# Mutations in a minibinder against a Eubacteriales DUF4313 protein

The target is a DUF4313 domain-containing protein from Eubacteriales: MNEKNNETRNERKTLPFSWEYGQEEITLKVSSYAYGNGLAILMYRQEEGELELFDDLTVNLPGGYGLEPQEAFISGDFTKDKLAFIEKNRLGNRLPGQARSGFATYTPVAFDLSRLAQYDREGVEEFCRQWGLDVPKEPEKDQGKLTGKKKRERER

The starting design is a helical minibinder of 85 residues: MEIEDLSPEFREIIELVRPDVEKAVEEGSSQEEIAAVIDQGFRQGISTVVKSGEEFERLRAEYREFQQVVYYPLGFEEVLKILLQ

Predicted complex (target, then binder):
Amino acid sequence: MNEKNNETRNERKTLPFSWEYGQEEITLKVSSYAYGNGLAILMYRQEEGELELFDDLTVNLPGGYGLEPQEAFISGDFTKDKLAFIEKNRLGNRLPGQARSGFATYTPVAFDLSRLAQYDREGVEEFCRQWGLDVPKEPEKDQGKLTGKKKRERER
Amino acid sequence: MEIEDLSPEFREIIELVRPDVEKAVEEGSSQEEIAAVIDQGFRQGISTVVKSGEEFERLRAEYREFQQVVYYPLGFEEVLKILLQ
């Protein structure tokens, strides 16, 4: 009787990210940007028992683009690899249109908060609370696995 | 952090980003808009300059350190001074 470890591993589930220089096992963290409260998704990699920030999945563009809370632009580095990653893992759906900023063009994605909650439930719950959204229900289990209560750090 | 403490690749990225920052300043863009040009420029510039996954990791860490040491504590104006020099 040891399925309790499954709860802990669900908080640390990884996703394979294939990119130009290899493949990484990514742990997603969900947060919000301090400026505008938009959806922030960070890609962490486990290095010898510690989580290390690998890259950002999303980017915080200034001004209003009329995005819904679950929508975000994908960062401008390795964008094709990141879009493929999102699609392969069903994290969201690419939206039509683009935003130009600086010398880059950015693609918007509508993220599936319920799917994201499978990888960072605590982060998604905090994000939903911040926006007054209903928290996604667990699709296959309802195990609570919070080991402490504290305010999550926001991405800048 | 001194300019001399920045890696050659990081300084190259600054040079790539500088024209867009200069243009945004000349156009009277808001601080928030210029900050986004800077951040987007560094993210795109890193991917342009790197030749390996190890370089990517190092330059991302260097950019993160720049944000933590210069951008966040010293503010927007100090970042502009560094980028436009």
């Amino acid at each position: 009787m040891n399925e309790k470890n499954n709860e802990t591993r669900n908080e640390r589930k990884t996703l394979p990210f294939s990119w130009e220089y290899g493949q990484e096992e990514i742990t997603l963290k969900v947060s919000s940007y301090a400026y505008g409260n938009g959806l922030a998704i960070l890609m962490y990699r486990q290095e010898e028992g510690e989580l290390e920030l690998f890259d950002d999945l999303t980017v915080n563009l200034p001004g209003g683009y009329g995005l819904e809370p679950q929508e975000a632009f994908i960062s401008g580095d390795f964008t094709k690899d990141k879009l493929a990653f999102i699609e392969k893992n069903r994290l969201g759906n690419r939206l039509p249109g683009q935003a130009r900023s600086g010398f880059a063009t950015y693609t918007p994605v509508a993220f599936d908060l319920s799917r994201l909650a499978q990888y960072d439930r605590e982060g998604v719950e905090e994000f939903c609370r911040q926006w007054g959204l209903d928290v996604p229900k667990e699709p296959e289990k309802d195990q609570g696995k919070l080991t402490g209560k504290k305010k999550r750090e926001r991405e800048r | 952090m001194e300019i001399e403490d920045l890696s050659p690749e990081f300084r190259e990225i600054i040079e790539l980003v500088r024209p867009d920052v200069e243009k945004a300043v000349e156009e009277g863009s808001s601080q928030e808009e210029i900050a986004a040009v800077i951040d987007q420029g560094f993210r795109q510039g890193i991917s342009t300059v790197v030749k390996s996954g190890e370089e990517f990791e190092r330059l991302r860490a260097e950019y993160r350190e720049f944000q933590q040491v210069v951008y966040y504590p010293l503010g927007f104006e100090e970042v502009l001074k560094i980028l436009l020099q």

Binder helix 2 lies across the target from Leu61, Pro62 and Tyr106 to Asp56, Asp77 and Phe78. Helix 3 meets the target's Trp19, Leu53, Phe54 and their charged neighbours, while helix 1 touches target Phe103.

All structures and outcomes here are model predictions, and none is an experimental measurement. Each variant is made from and compared with the reference, the best design so far, which is initially the starting design.

## Y72I

Y72I leaves predicted binding essentially unchanged. Neither tyrosine nor isoleucine at this helix 3 position keeps a contact with the target, and small contact changes elsewhere bring no net benefit. Tyr72 stays.

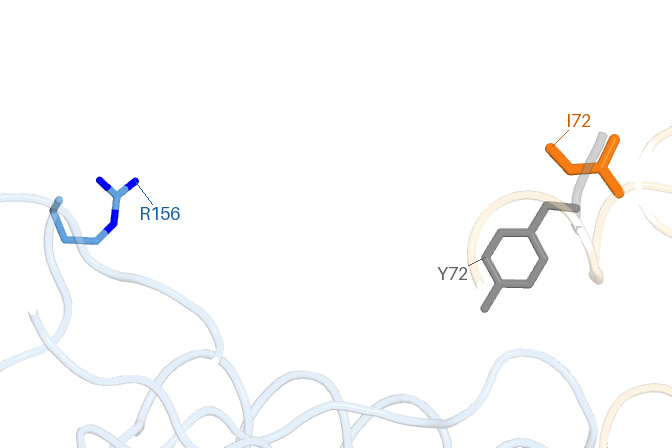
Y72I, with the old side chain in gray, the new one in orange and target Arg156 in blue. Here and below, any dashes link polar atoms that lie close in one sampled model; the discussion ignores those that don't recur across predictions.

## F56Q

With F56Q, in helix 3, the modelled interaction gets much weaker. Binder Phe56 sits against target Trp19, Phe54, Asp55 and Phe78, a largely aromatic patch that a polar amide probably fills poorly. The variant cannot be placed reliably on the target and is dropped.

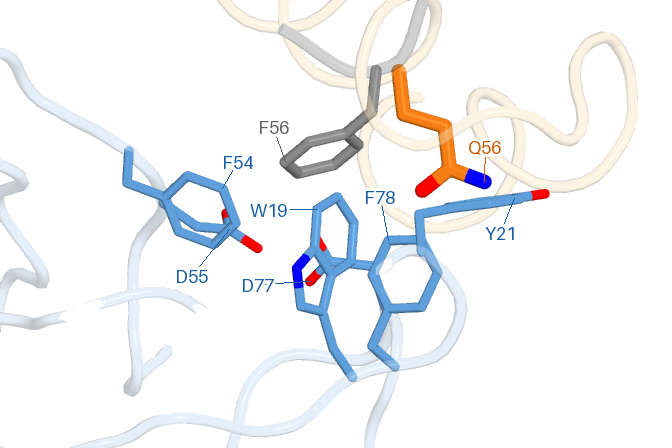
F56Q laid onto the reference pose, near target Trp19, Phe54 and Phe78.

## Y72Q

Y72Q is expected to bind about as well as the reference. Glutamine, like tyrosine and isoleucine, finds no lasting partner on the target, suggesting that this part of helix 3 lies outside the working interface. The reference stands.

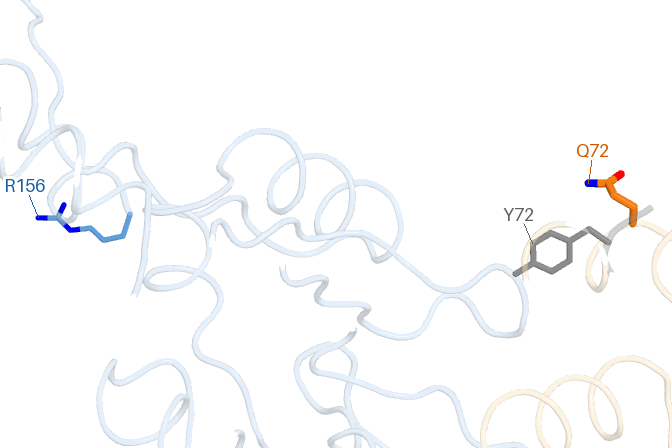
Y72Q, shown with target Arg156.

## F56D

F56D is predicted to destabilize the complex severely and is not kept. No dependable binding geometry emerges. Aspartate removes the binder's ring from the aromatic patch and would put a negative charge near target Asp55, both plausible costs.

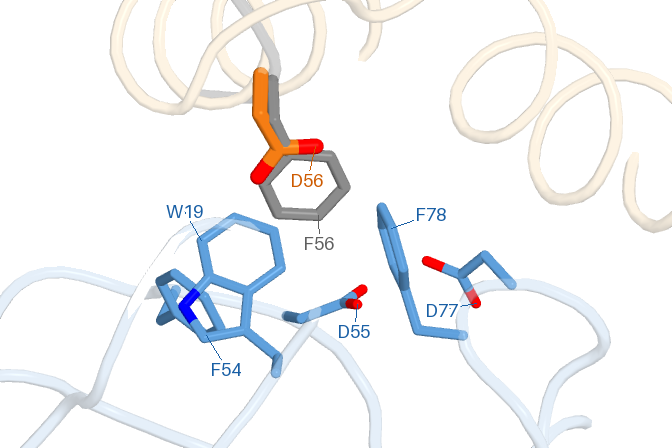
F56D superimposed on the reference pose, with target Trp19, Phe54, Asp55 and Phe78.

## R43H and E57V

Together, R43H and E57V are predicted to strengthen binding greatly. In helix 2, His43 replaces arginine's salt bridge to target Asp56 with a hydrogen bond and still packs against it. In helix 3, Glu57 pairs with target Arg45 but also lies near target Glu24 and Glu52, whereas Val57 rests against target Arg45 and Phe54.

Relief of charge repulsion may contribute, though neither mutation is tested alone. Both enter the reference.

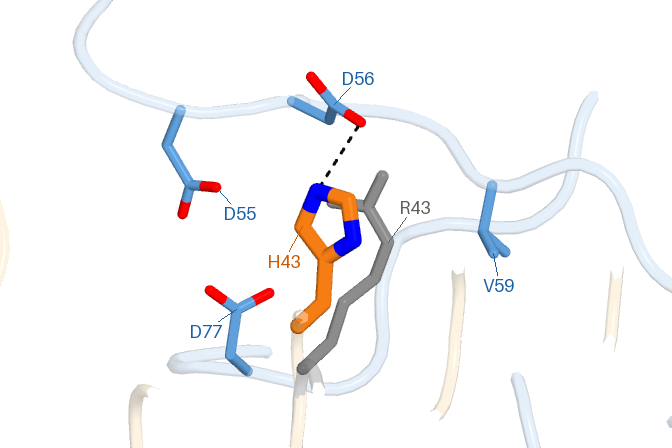
R43H beside target Asp55, Asp56, Val59 and Asp77.

## F56Q in the His43, Val57 background

In this background, F56Q is expected to give a much weaker binder. Gln56 holds none of phenylalanine's contacts, and the binder shifts: its helix 2 picks up target Gly36, Pro62 and Gly63 through new contacts, while its Val57 leaves target Arg45. This suggests that Phe56 anchors the pose, and it is retained.

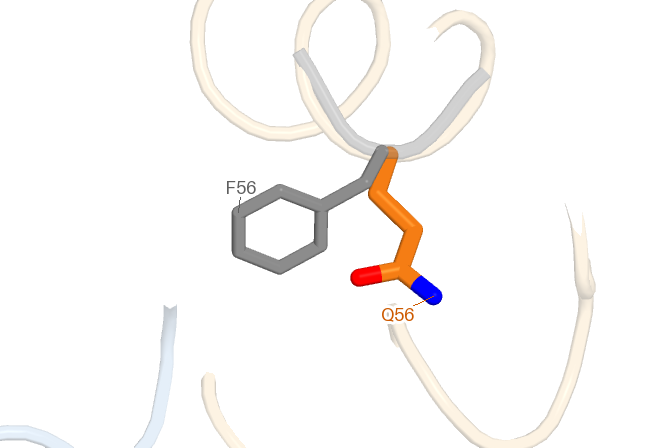
F56Q with the old binder laid onto the new pose, where no target residue is close enough to draw.

## A36F

The modelled interaction gets stronger with A36F. Alanine at this helix 2 position reaches only target Pro62, while phenylalanine also covers target Val59, Leu61, Ser101 and Tyr106. The ring probably buries a largely nonpolar surface that a methyl group leaves open. This variant becomes the reference.

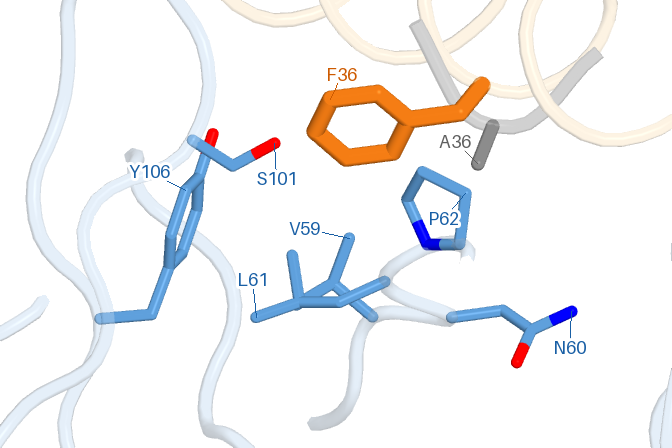
A36F among target Val59, Leu61, Pro62, Ser101 and Tyr106.

## R60P

R60P sharply weakens predicted binding. Binder Arg60 lies against target Leu53 and forms salt bridges with target Asp55 and Asp56, whereas the proline variant has no trustworthy placement. Proline lacks the backbone NH needed for helical hydrogen bonding, so it may distort helix 3. The reference is unchanged.

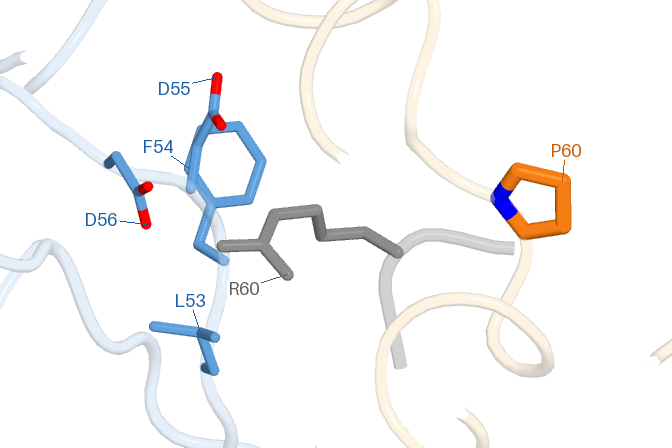
R60P overlaid on the reference pose, beside target Leu53, Phe54, Asp55 and Asp56.

## S47E

S47E is predicted to stabilize the complex. Serine in helix 2 only grazes target Asp77 and Phe78. Glutamate packs against both and hydrogen-bonds to the Phe78 backbone, so its reach apparently outweighs the cost of approaching an aspartate.

Nearby, binder Gln40 gains a hydrogen bond to the target's Gly76 backbone, and binder Phe36 and His43 add contacts with target Asn60 and Asp77, respectively. Glu47 is carried forward.

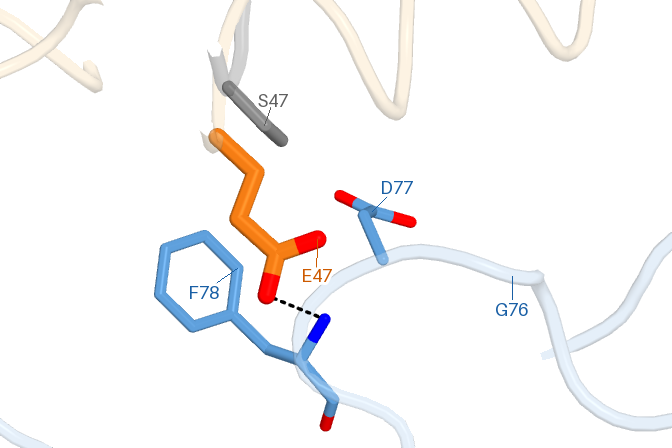
S47E next to target Gly76, Asp77 and Phe78.

## F56E

The F56E variant is expected to be a far weaker binder and is set aside. Its position on the target is uncertain. Glutamate is longer than aspartate but seems no better able to replace phenylalanine against target Trp19, Phe54 and Phe78.

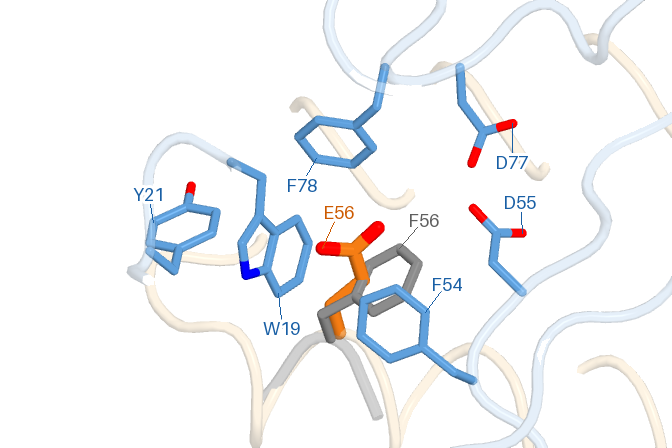
F56E placed on the reference pose, with target Trp19, Phe54, Asp55 and Phe78.

## F36W

F36W makes the modelled interaction much weaker. Tryptophan keeps target Leu61, Pro62 and Tyr106 but loses Val59, Asn60 and Ser101, and binder Gln44 loses a hydrogen bond to target Tyr106. The patch appears to suit a phenyl ring, with alanine too small and an indole too bulky to seat well. Phe36 remains.

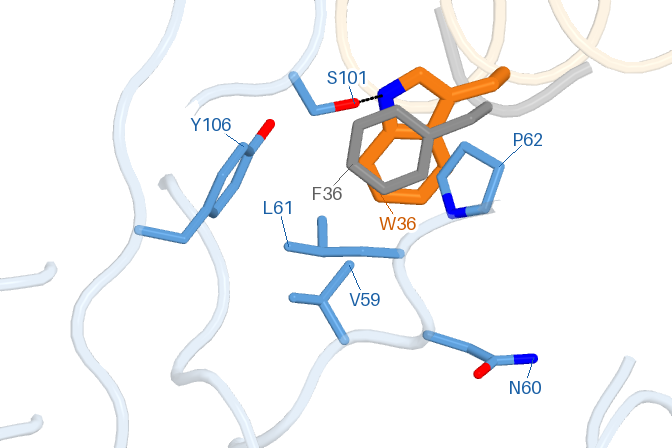
F36W against target Val59, Asn60, Leu61, Pro62, Ser101 and Tyr106.

## S29L and R60V

Combining S29L with R60V is predicted to strengthen binding. In the loop before helix 2, Ser29 has no lasting target contact, and leucine just brushes target Phe103. Val60 gives up arginine's salt bridges to target Asp55 and Asp56 and sits against target Leu53. Binder Arg64 now pairs with Asp56, while binder Ala24 and Val37 meet Phe103.

The Arg60 salt bridges are thus dispensable here, which fits a backbone explanation for R60P. The gain cannot be assigned to either mutation, and both join the reference.

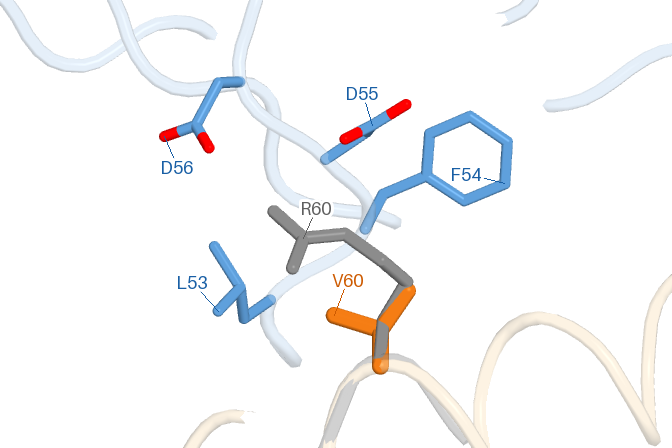
R60V near target Leu53, Phe54, Asp55 and Asp56.

## V60W and R64N

V60W with R64N is predicted to destabilize the complex greatly. Trp60 keeps valine's contact with target Leu53, adds Asp55 and Asp56, and hydrogen-bonds to the target's Phe54 backbone. A turn along helix 3, Asn64 loses arginine's hold on Leu53 and its salt bridge to Asp56. That loss, crowding by tryptophan, or both could be responsible. Neither mutation is kept.

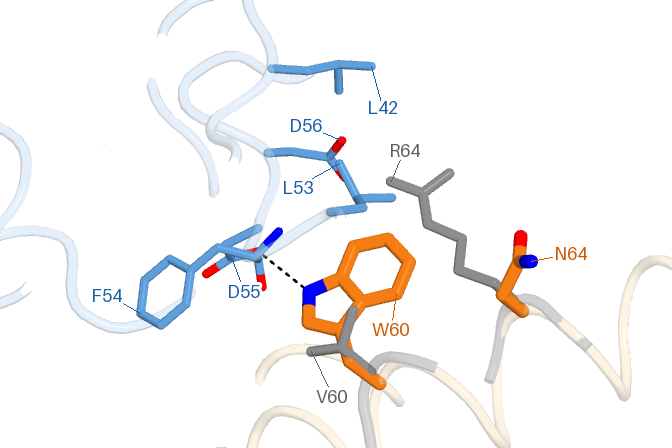
V60W and R64N with target Leu42, Leu53, Phe54, Asp55 and Asp56.

## R64A

R64A alone is expected to give a weaker binder. Alanine only skims target Leu53 and cannot pair with target Asp56. Binder Lys23 and Ala24 also leave target Phe103, and new contacts with target Tyr35 and Tyr106 do not compensate. Arg64 stays, its long, positively charged side chain apparently serving both packing and charge pairing.

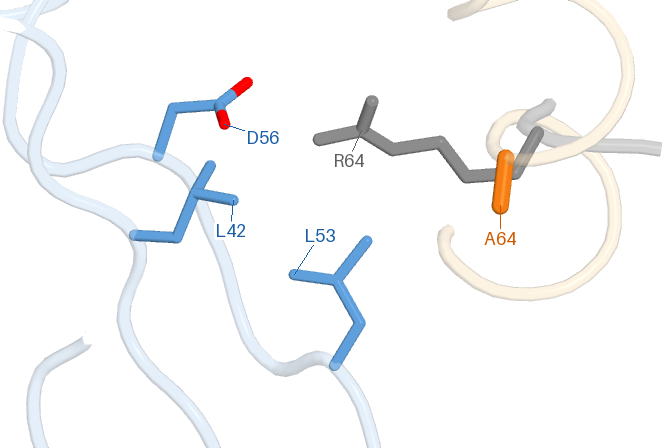
R64A facing target Leu42, Leu53 and Asp56.

## Q44Y

Predicted binding becomes far weaker with Q44Y. Gln44, in helix 2, lies against target Gly76, where a rigid ring may have too little room. That is tentative, because the variant yields no reliable pose to inspect. The reference keeps glutamine.

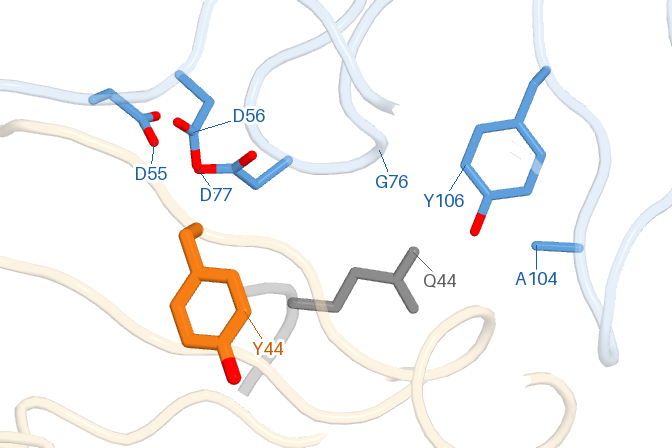
Q44Y laid onto the reference pose, near target Gly76, Asp77, Ala104 and Tyr106.

## Q40E

Q40E is predicted to weaken binding. Both side chains pack from helix 2 against target Val59 and Tyr106, but glutamate exchanges the hydrogen bond to the target's Gly76 backbone for one to Tyr106. Binder His43 also loses target Asp77. Glutamine's ability to donate a hydrogen bond, or its neutrality near an acidic surface, may be what matters. Gln40 is retained.

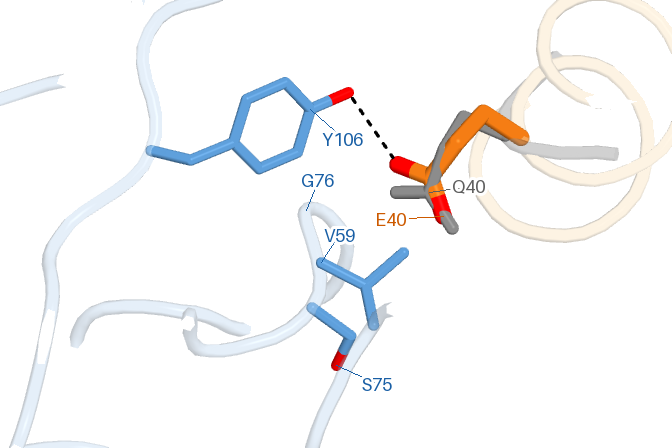
Q40E among target Val59, Ser75, Gly76 and Tyr106.

## V57N

With V57N, the modelled interaction is about as strong as before. Valine touches target Arg45, Glu52 and Phe54, while asparagine packs against Arg45 and hydrogen-bonds to it. Binder Val60 meanwhile loses target Leu53. The new bond may offset the lost packing, so either neutral residue seems acceptable. Val57 stays in the reference.

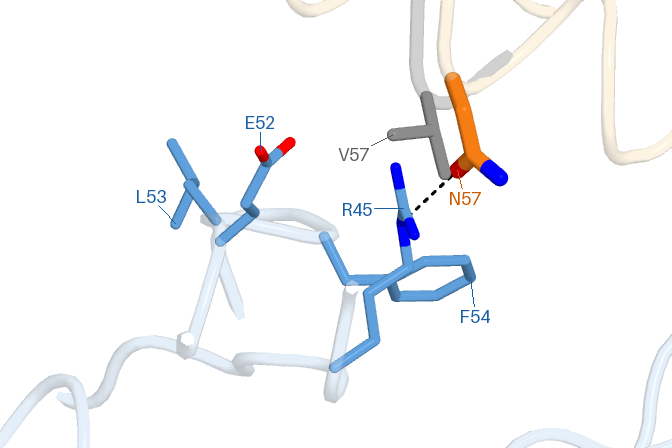
V57N beside target Arg45, Glu52, Leu53 and Phe54.

## E33L and R64P

E33L and R64P together are expected to produce a much weaker binder. In the reference, Glu33 of helix 2 touches target Pro62, and Arg64 engages target Leu53 and Asp56. The variant has no well-defined placement. Proline removes a useful arginine and may disrupt helix 3, but a cost from Leu33 cannot be excluded. Both are dropped.

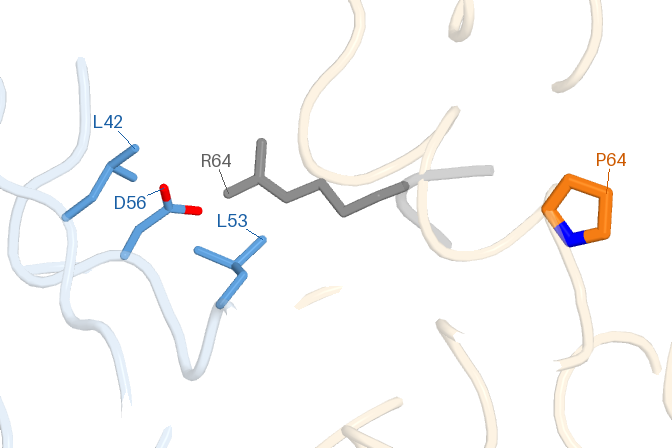
R64P superimposed on the reference pose, with target Leu42, Leu53 and Asp56.

## The final design and what the target wants

The best design carries S29L, A36F, R43H, S47E, E57V and R60V: MEIEDLSPEFREIIELVRPDVEKAVEEGLSQEEIAFVIDQGFHQGIETVVKSGEEFVRLVAEYREFQQVVYYPLGFEEVLKILLQ

It is predicted to bind far more strongly than the starting design, with a confidently modelled interface.

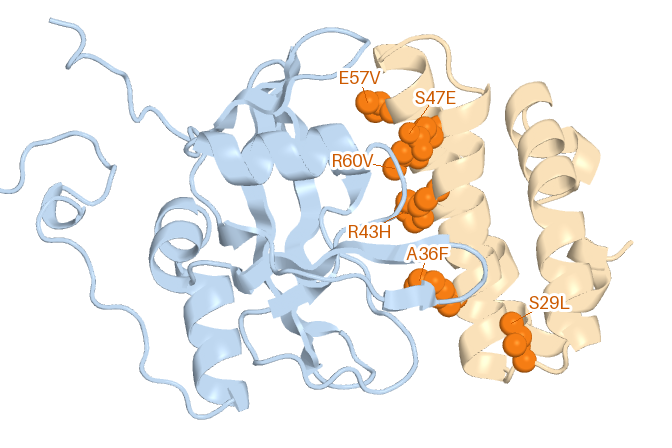
The final complex, with the target pale blue, the binder pale orange and side chains that differ from the start as orange spheres.

The predictions favor phenylalanine at binder position 56, against target Trp19, Phe54 and Phe78, and at position 36, across target Val59 to Pro62 and Tyr106. Along helix 2, they favor polar side chains that reach the target backbone: Gln40 to Gly76 and Glu47 to Phe78. On helix 3, they favor Arg64, spanning target Leu53 and Asp56.

Binder His43 with Val57, and Leu29 with Val60, are supported only as pairs. Position 57 also accepts asparagine, and position 72 seems to matter little.

The predictions disfavor glutamine or an acid at binder position 56, tryptophan at 36, tyrosine at 44, glutamate at 40, removal of Arg64, and proline within helix 3.